Interviewer: The target is a putative lipoprotein from Streptococcus: MLKQKQLAYLKDHEQEIVDFVKSKSSKIESVQIYWDETQWIEGGNGTPQGGDEVIEIFGTVNQLEDSGWRVDVVFDSDQKMTFSMGQHISIKGDNIE

The starting binder is: GPIFSRADREEYIKIRDKLYEEQKKVNQKYLKIIKRLKKEGYSKEELEEIIKEFKKEEKIMIKIFKKYDVPYLGYGFVNYLYELVYQ

Backbone model:
């Protein structure tokens, strides 16, 4: 249930993710997000606090299947999203950032 | 490494899952040790030495996670260990 709400929120903010990815290189003309590849990751330790959490979003650029990126999303205690590149954007294995 | 295709994403996920499983094992190892020794009456100073050993192992894990571009997601665990010692 929480994952469904988080996914819906991310989809509602798709343009922010697209703008973030585009901001990494002028070579990026379009961004493709593979929502069905989204991963919910929790650092496991079994404590009452639980581990830190990150949502991994994957995609491509410029409609190129041999391109790739990962954006790591963290929601803070105020429900604000923070984005970071989990991996450099690449085309055919070459870093384009 | 870089993710270049769907197959590369699947390989990243496999590596990520393996690293998190190893992290979980390390964290649970130290959690069990500290809980047991605290119950046995070990001093706070003795328990802190065990946390120092965890920190050395954590440093190694952080370097490995960075090498494979995997988010570490474990920074809060050491604080939990300190809470147990000083409870």
């Amino acid at each position: 249930m929480l994952k469904q709400k988080q996914l819906a929120y991310l989809k509602d903010h798709e343009q922010e993710i697209v703008d973030f990815v585009k901001s990494k290189s002028s070579k990026i003309e379009s961004v493709q997000i593979y929502w069905d590849e989204t991963q919910w990751i929790e650092g496991g330790n079994g404590t009452p606090q639980g581990g830190d959490e990150v949502i991994e979003i994957f995609g491509t650029v410029n409609q190129l299947e041999d391109s790739g990126w990962r954006v790591d999303v963290v929601f803070d205690s105020d429900q604000k999203m923070t984005f970071s590149m989990g991996q450099h954007i690449s085309i055919k294995g070459d870093n384009i950032e | 490494g870089p993710i270049f295709s769907r197959a590369d994403r699947e390989e990243y996920i496999k590596i990520r899952d393996k690293l998190y499983e190893e992290q979980k094992k390390v964290n649970q190892k130290y959690l069990k040790i500290i809980k047991r020794l605290k119950k046995e009456g070990y001093s706070k100073e003795e328990l802190e030495e065990i946390i120092k050993e965890f920190k050395k192992e954590e440093k190694i894990m952080i370097k490995i996670f960075k090498k494979y571009d995997v988010p570490y997601l474990g920074y809060g665990f050491v604080n939990y260990l300190y809470e147990l010692v000083y409870q």

All structures and binding effects here come from computation, not measurement.

What happens with binder arginine 6 to asparagine and tyrosine 80 to serine?

Designer: Arg6 forms a salt bridge with target Glu37, and Tyr80 rests on target Thr47. Predicted binding is reduced. Neither replacement holds a contact and the binder shifts, so either loss could be responsible.

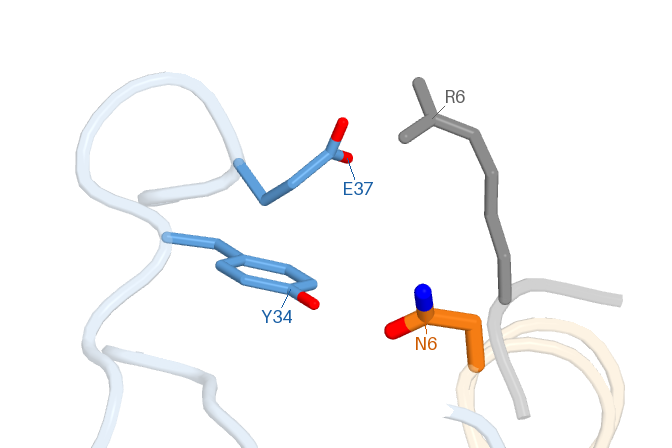
Arginine 6 to asparagine near target Tyr34 and Glu37, with the old side chain gray, the new orange and target residues blue. These views use one predicted model apiece and draw its polar contacts as dashes; the text goes by what most predictions agree on, which may be fewer bonds.

Interviewer: And glycine 1 to glutamine with leucine 73 to tryptophan?

Designer: Gly1 grazes target Gln87, while Leu73 nestles against target Ile41, Gly43, Asp52 and Val54. This variant is a poorer predicted binder. Trp73 reaches target Asp72 but loses Ile41 and Asp52, suggesting it is too bulky.

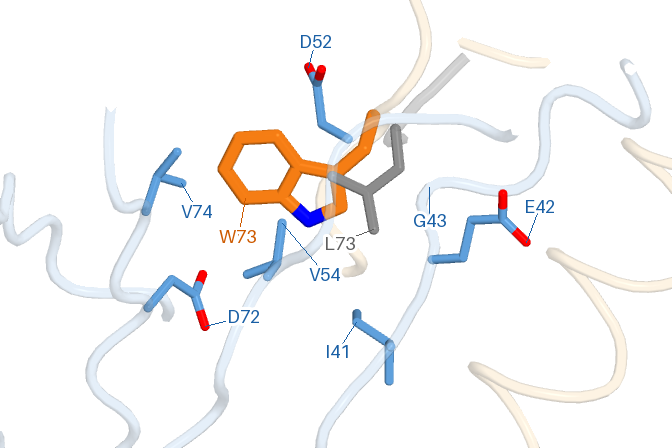
Leucine 73 to tryptophan near target Ile41, Gly43, Val54 and Asp72.

Interviewer: Tyrosine 12 to lysine, tyrosine 75 to glutamine and tyrosine 80 to arginine?

Designer: Tyr12, on the first helix, hydrogen-bonds to target Glu56 and Arg70 and lies against Phe58. Tyr75 brushes target Asp52, and Tyr80 meets Thr47. Predicted binding is greatly reduced. No reliable pose emerges, so the cause is unclear.

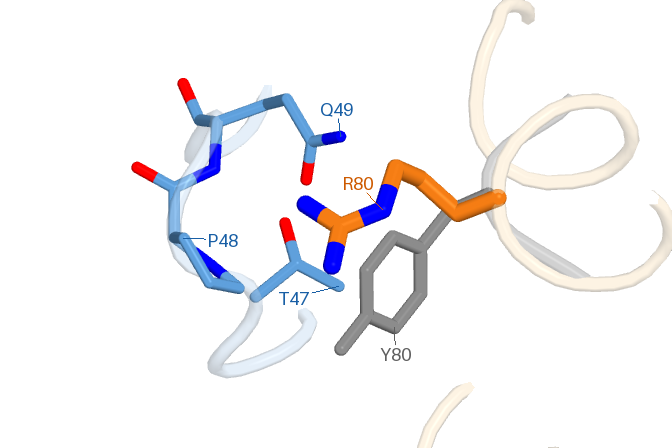
Tyrosine 80 to arginine, overlaid on the earlier pose, near target Thr47, Pro48 and Gln49.

Interviewer: What about tyrosine 12 to glutamine, aspartate 69 to histidine and phenylalanine 77 to histidine?

Designer: Besides Tyr12's network, these involve Asp69's backbone bond to target Arg70 and Phe77's packing against target Asn45 and Thr47. The variant is a much poorer predicted binder, with no dependable placement. Losing two large aromatic side chains may contribute.

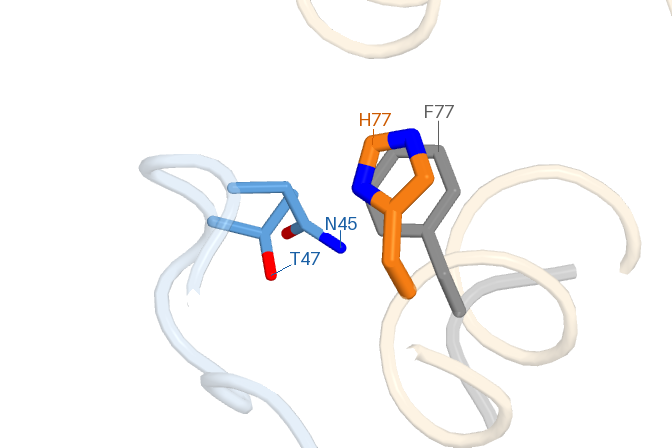
Phenylalanine 77 to histidine near target Asn45 and Thr47.

Interviewer: Arginine 9 to isoleucine with aspartate 69 to glutamine?

Designer: Arg9 leans on target Phe58 from the first helix, and loop residue Asp69 bonds to Arg70. Predicted binding is improved, making this the incumbent, the design later mutations build on. Ile9 touches target Tyr34, Glu37 and Phe58, while Gln69 keeps the backbone bond and adds target Gln87. A branched hydrophobic residue plausibly suits those aromatic rings, though neither mutation is isolated.

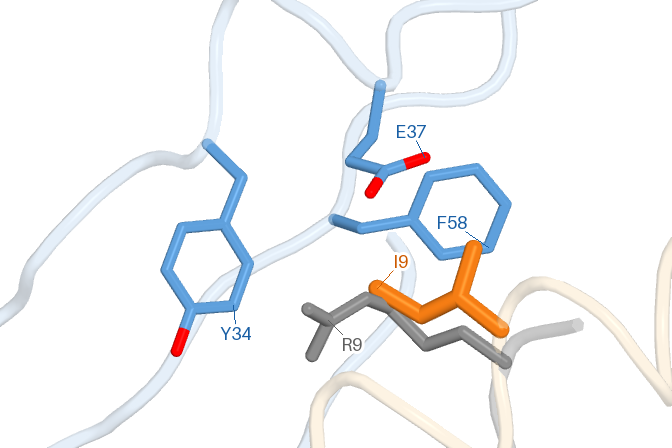
Arginine 9 to isoleucine near target Tyr34, Glu37 and Phe58.

Interviewer: How about phenylalanine 4 to tyrosine, glutamine 69 to aspartate and glycine 76 to serine?

Designer: Phe4 contacts target Ser67, Ser90 and Gly93, Gln69 meets Arg70 and Gln87, and Gly76 has no steady partner. Predicted binding is reduced. Asp69 gains a salt bridge to Arg70 and Ser76 bonds to target Asn45, but binder Tyr4 and Ile3 lose their hold. That loosened N-terminal loop may outweigh the gains.

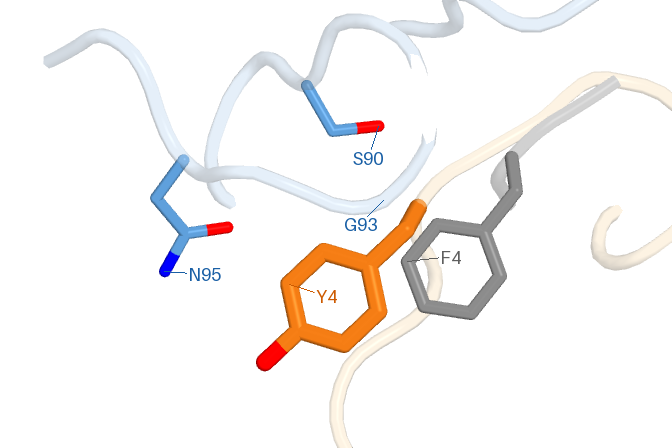
Phenylalanine 4 to tyrosine near target Ser90, Gly93 and Asn95.

Interviewer: Tyrosine 20 to tryptophan with lysine 24 to arginine?

Designer: Along the first helix, Tyr20 covers target Ile41 and Gly43, and Lys24 touches target Gly44. This is a far poorer predicted binder. Trp20 keeps only Ile41, Arg24 disengages, and binder Arg16 and Leu73 leave Ile41 as the pose moves. The larger side chains may fit this strand badly.

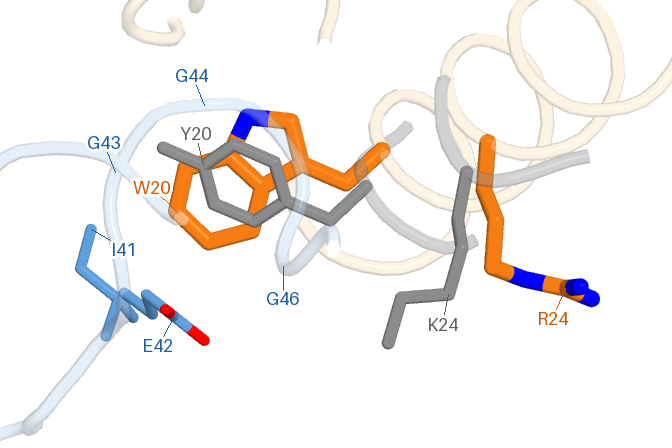
Tyrosine 20 to tryptophan and lysine 24 to arginine near target Ile41, Gly43 and Gly44.

Interviewer: Serine 5 to isoleucine, isoleucine 13 to leucine and arginine 16 to asparagine?

Designer: Ser5 skims target Glu65 and Ser67, and Ile13 touches target Gln39. Arg16 bonds to Gln39, lies on Ile41 and pairs with Glu56. Predicted binding is sharply reduced, leaving no trustworthy pose. Asparagine is probably too short to replace Arg16, though the other mutations may matter.

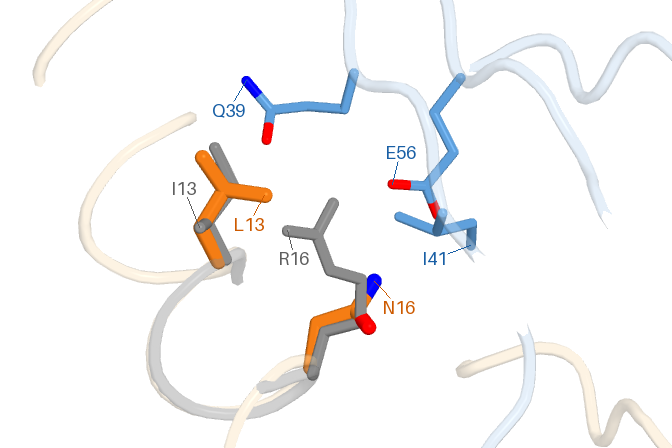
Arginine 16 to asparagine and isoleucine 13 to leucine, overlaid on the earlier pose, near target Gln39, Ile41 and Glu56.

Interviewer: What does leucine 73 to tyrosine do alone?

Designer: Leu73 still sits against target Ile41, Gly43, Asp52 and Val54. The mutation gives a poorer predicted binder. Tyr73 retains only Gly43 and Val54, the pose shifts, and binder Phe77 loses its contacts. As with tryptophan, a large ring seems to fit less well than leucine.

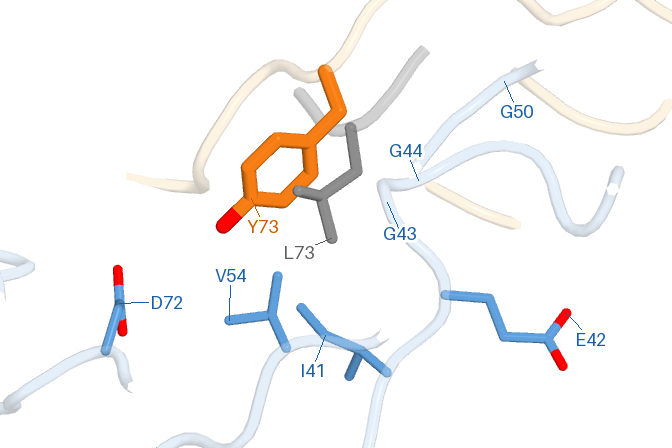
Leucine 73 to tyrosine near target Ile41, Gly43 and Val54.

Interviewer: Isoleucine 3 to tryptophan, glutamate 10 to lysine and glutamine 69 to aspartate?

Designer: Ile3 contacts target Phe58, Gln87 and Ser90, Glu10 has no steady partner, and Gln69 meets Arg70 and Gln87. This better predicted binder becomes the incumbent. The mutated residues' contacts hardly explain it: Trp3 touches lightly, Lys10 holds nothing, and Asp69 keeps the same partners. Nearby, binder Phe4, Ser5 and Arg6 engage target Gly68, Asp66 and Glu65 respectively. That rearrangement may help, as may a positive charge near this acidic surface.

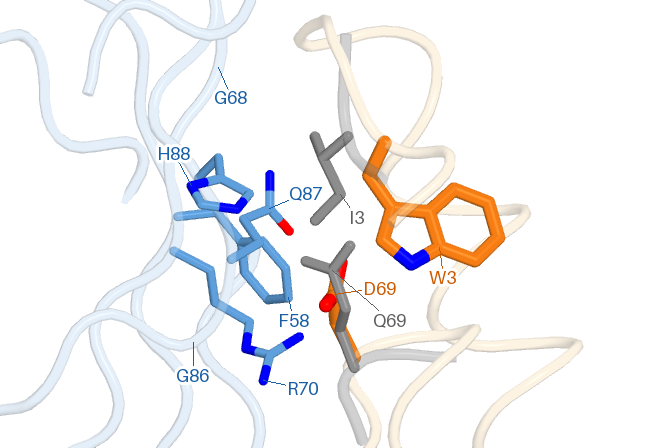
Isoleucine 3 to tryptophan and glutamine 69 to aspartate near target Phe58, Arg70 and Gln87.

Interviewer: And arginine 6 to threonine, tyrosine 12 to glutamine and glycine 74 to asparagine?

Designer: Arg6 now contacts target Tyr34, Glu65 and Ser67, Tyr12 bridges Glu56 and Arg70, and Gly74 grazes target Asn45. Predicted binding is greatly reduced, and the pose is uncertain. Every variant lacking Tyr12 fares this way, which implicates it, although it never changes alone.

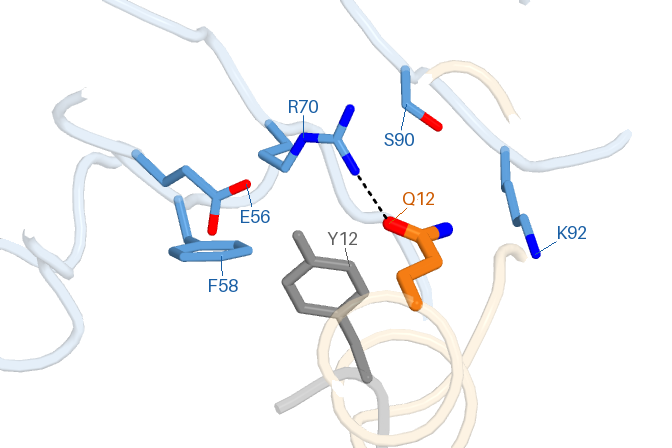
Tyrosine 12 to glutamine near target Glu56, Phe58 and Arg70.

Interviewer: Tryptophan 3 to histidine?

Designer: Trp3 only brushes target Gln87 and Ser90. The variant is a much poorer predicted binder. His3 makes no lasting contact, and binder Phe4 loses its Gly68 backbone bond and its packing against Ser90 and Gly93. Tryptophan may help position its neighbour.

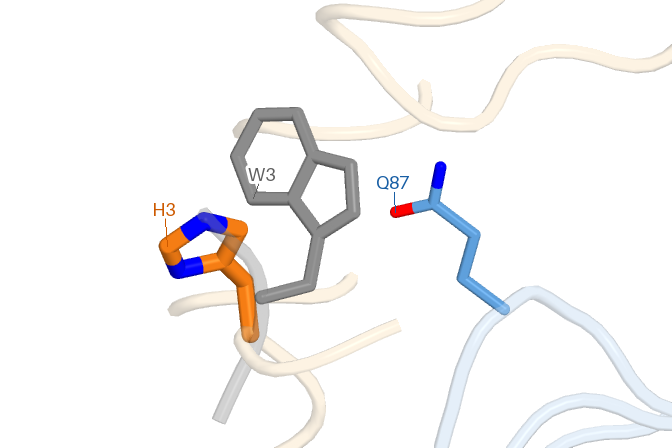
Tryptophan 3 to histidine near target Gln87.

Interviewer: Serine 5 to leucine?

Designer: Ser5 rests against target Asp66. Predicted binding is reduced. Leu5 keeps that contact, but binder Arg6 trades target Glu65 and Ser67 for Asp36 and Glu37. A small polar residue may suit this acidic loop better.

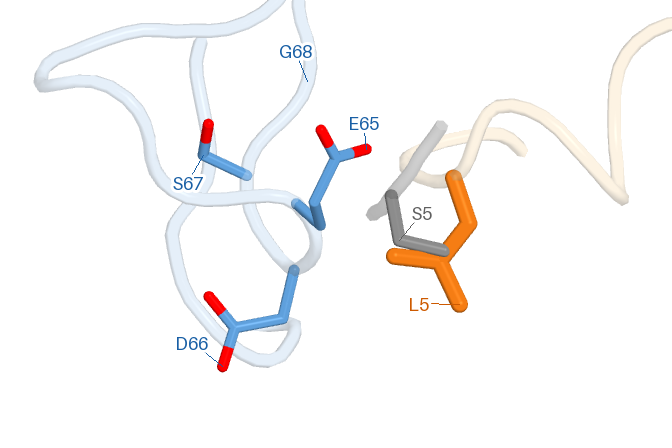
Serine 5 to leucine near target Glu65, Asp66 and Ser67.

Interviewer: What about tryptophan 3 to proline, phenylalanine 4 to proline and tyrosine 20 to arginine?

Designer: Trp3 skims Gln87 and Ser90, Phe4 holds Gly68, Ser90 and Gly93, and Tyr20 covers Ile41. The result is a poorer predicted binder. Arg20 gains hydrogen bonds to target Glu42 and Asn45, but both prolines merely graze Glu65. Proline lacks an amide hydrogen and restricts the backbone, which probably disrupts the loop's pairing.

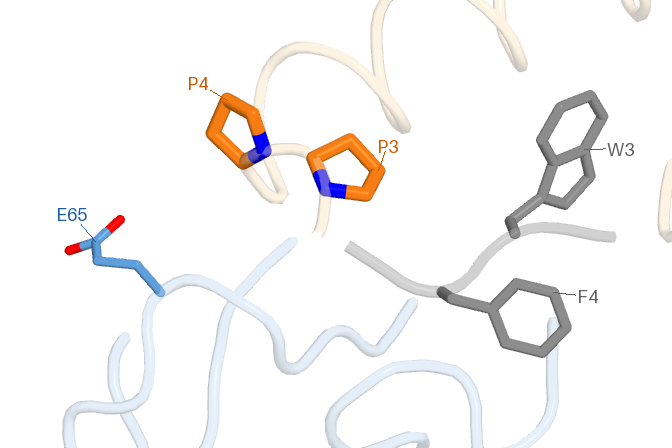
Tryptophan 3 to proline and phenylalanine 4 to proline near target Glu65, with the old binder overlaid on the new pose.

Interviewer: Phenylalanine 4 to tyrosine on its own?

Designer: Phe4 pairs with target Gly68's backbone and lies against Ser90 and Gly93. Predicted binding is improved, and this becomes the incumbent. Tyr4 keeps those contacts and adds a hydrogen bond from its backbone to Ser90, perhaps seating the loop more firmly. The earlier, poorer variant with Tyr4 had Ile3, Glu10 and Ser76, so the surrounding sequence appears to matter.

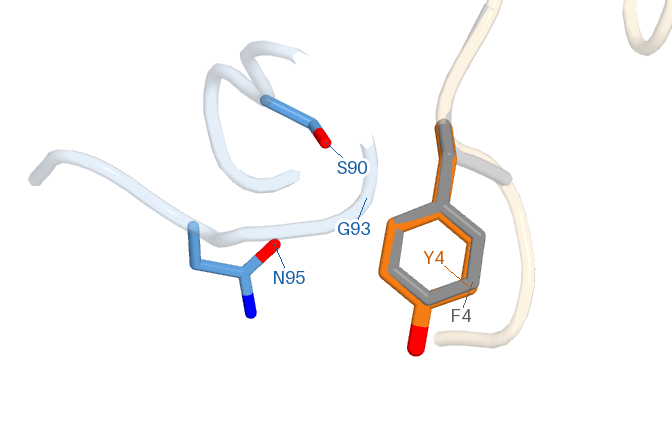
Phenylalanine 4 to tyrosine near target Ser90, Gly93 and Asn95.

Interviewer: Arginine 16 to lysine?

Designer: Arg16 contacts target Gln39 and Ile41 and forms a salt bridge with Glu56. Predicted binding is essentially unchanged, so the incumbent stays. Lys16 keeps Gln39 and Ile41 without the bridge, suggesting that reaching those two matters more.

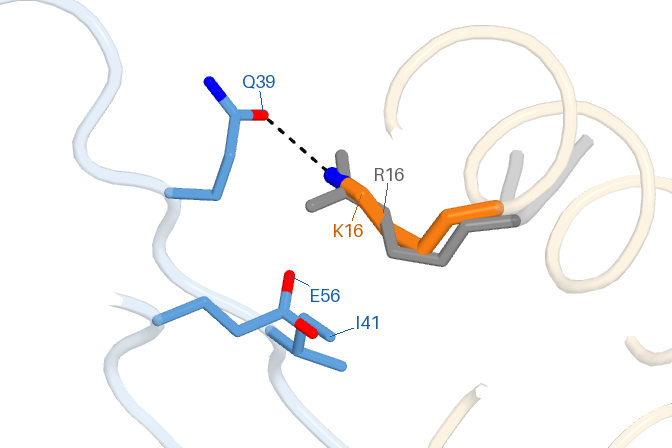
Arginine 16 to lysine near target Gln39, Ile41 and Glu56.

Interviewer: Which design is best overall?

Designer: It carries isoleucine 3 to tryptophan, phenylalanine 4 to tyrosine, arginine 9 to isoleucine and glutamate 10 to lysine. It is a far better predicted binder than the start, with a confidently modelled interface: GPWYSRADIKEYIKIRDKLYEEQKKVNQKYLKIIKRLKKEGYSKEELEEIIKEFKKEEKIMIKIFKKYDVPYLGYGFVNYLYELVYQ

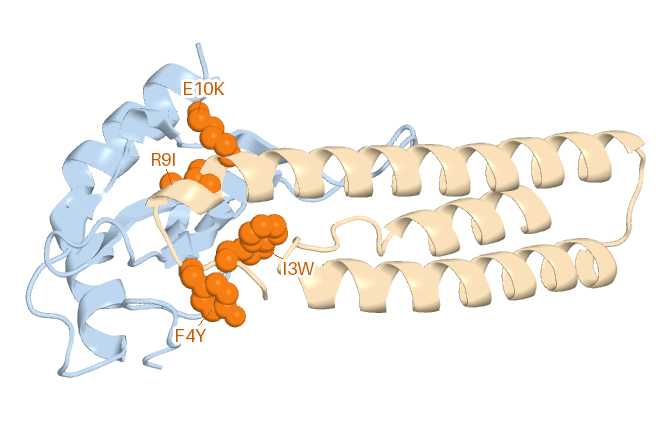
The final complex, with the target pale blue, the binder pale orange and side chains that differ from the start as orange spheres.

Interviewer: What does this target want from a binder?

Designer: In the binder's N-terminal loop, the predictions favor Trp3, Tyr4 paired with target Gly68, a small Ser5, and Arg6 reaching target Glu65. Along the first helix, they favor hydrophobic Ile9 on target Phe58, Tyr12 bonding to target Glu56 and Arg70, and arginine or lysine at 16 reaching target Gln39. Lys10 forms a salt bridge with target Glu37 in the final model. Tyr20 and Leu73 cover target Ile41, while aromatic Phe77 and Tyr80 rest on target Thr47.

The predictions disfavor large rings at binder position 73, histidine at 3 and leucine at 5. Replacing Tyr12, shortening residue 16, enlarging 20 and 24, or putting prolines at 3 and 4 also looks unfavorable, though that evidence comes from combined mutations.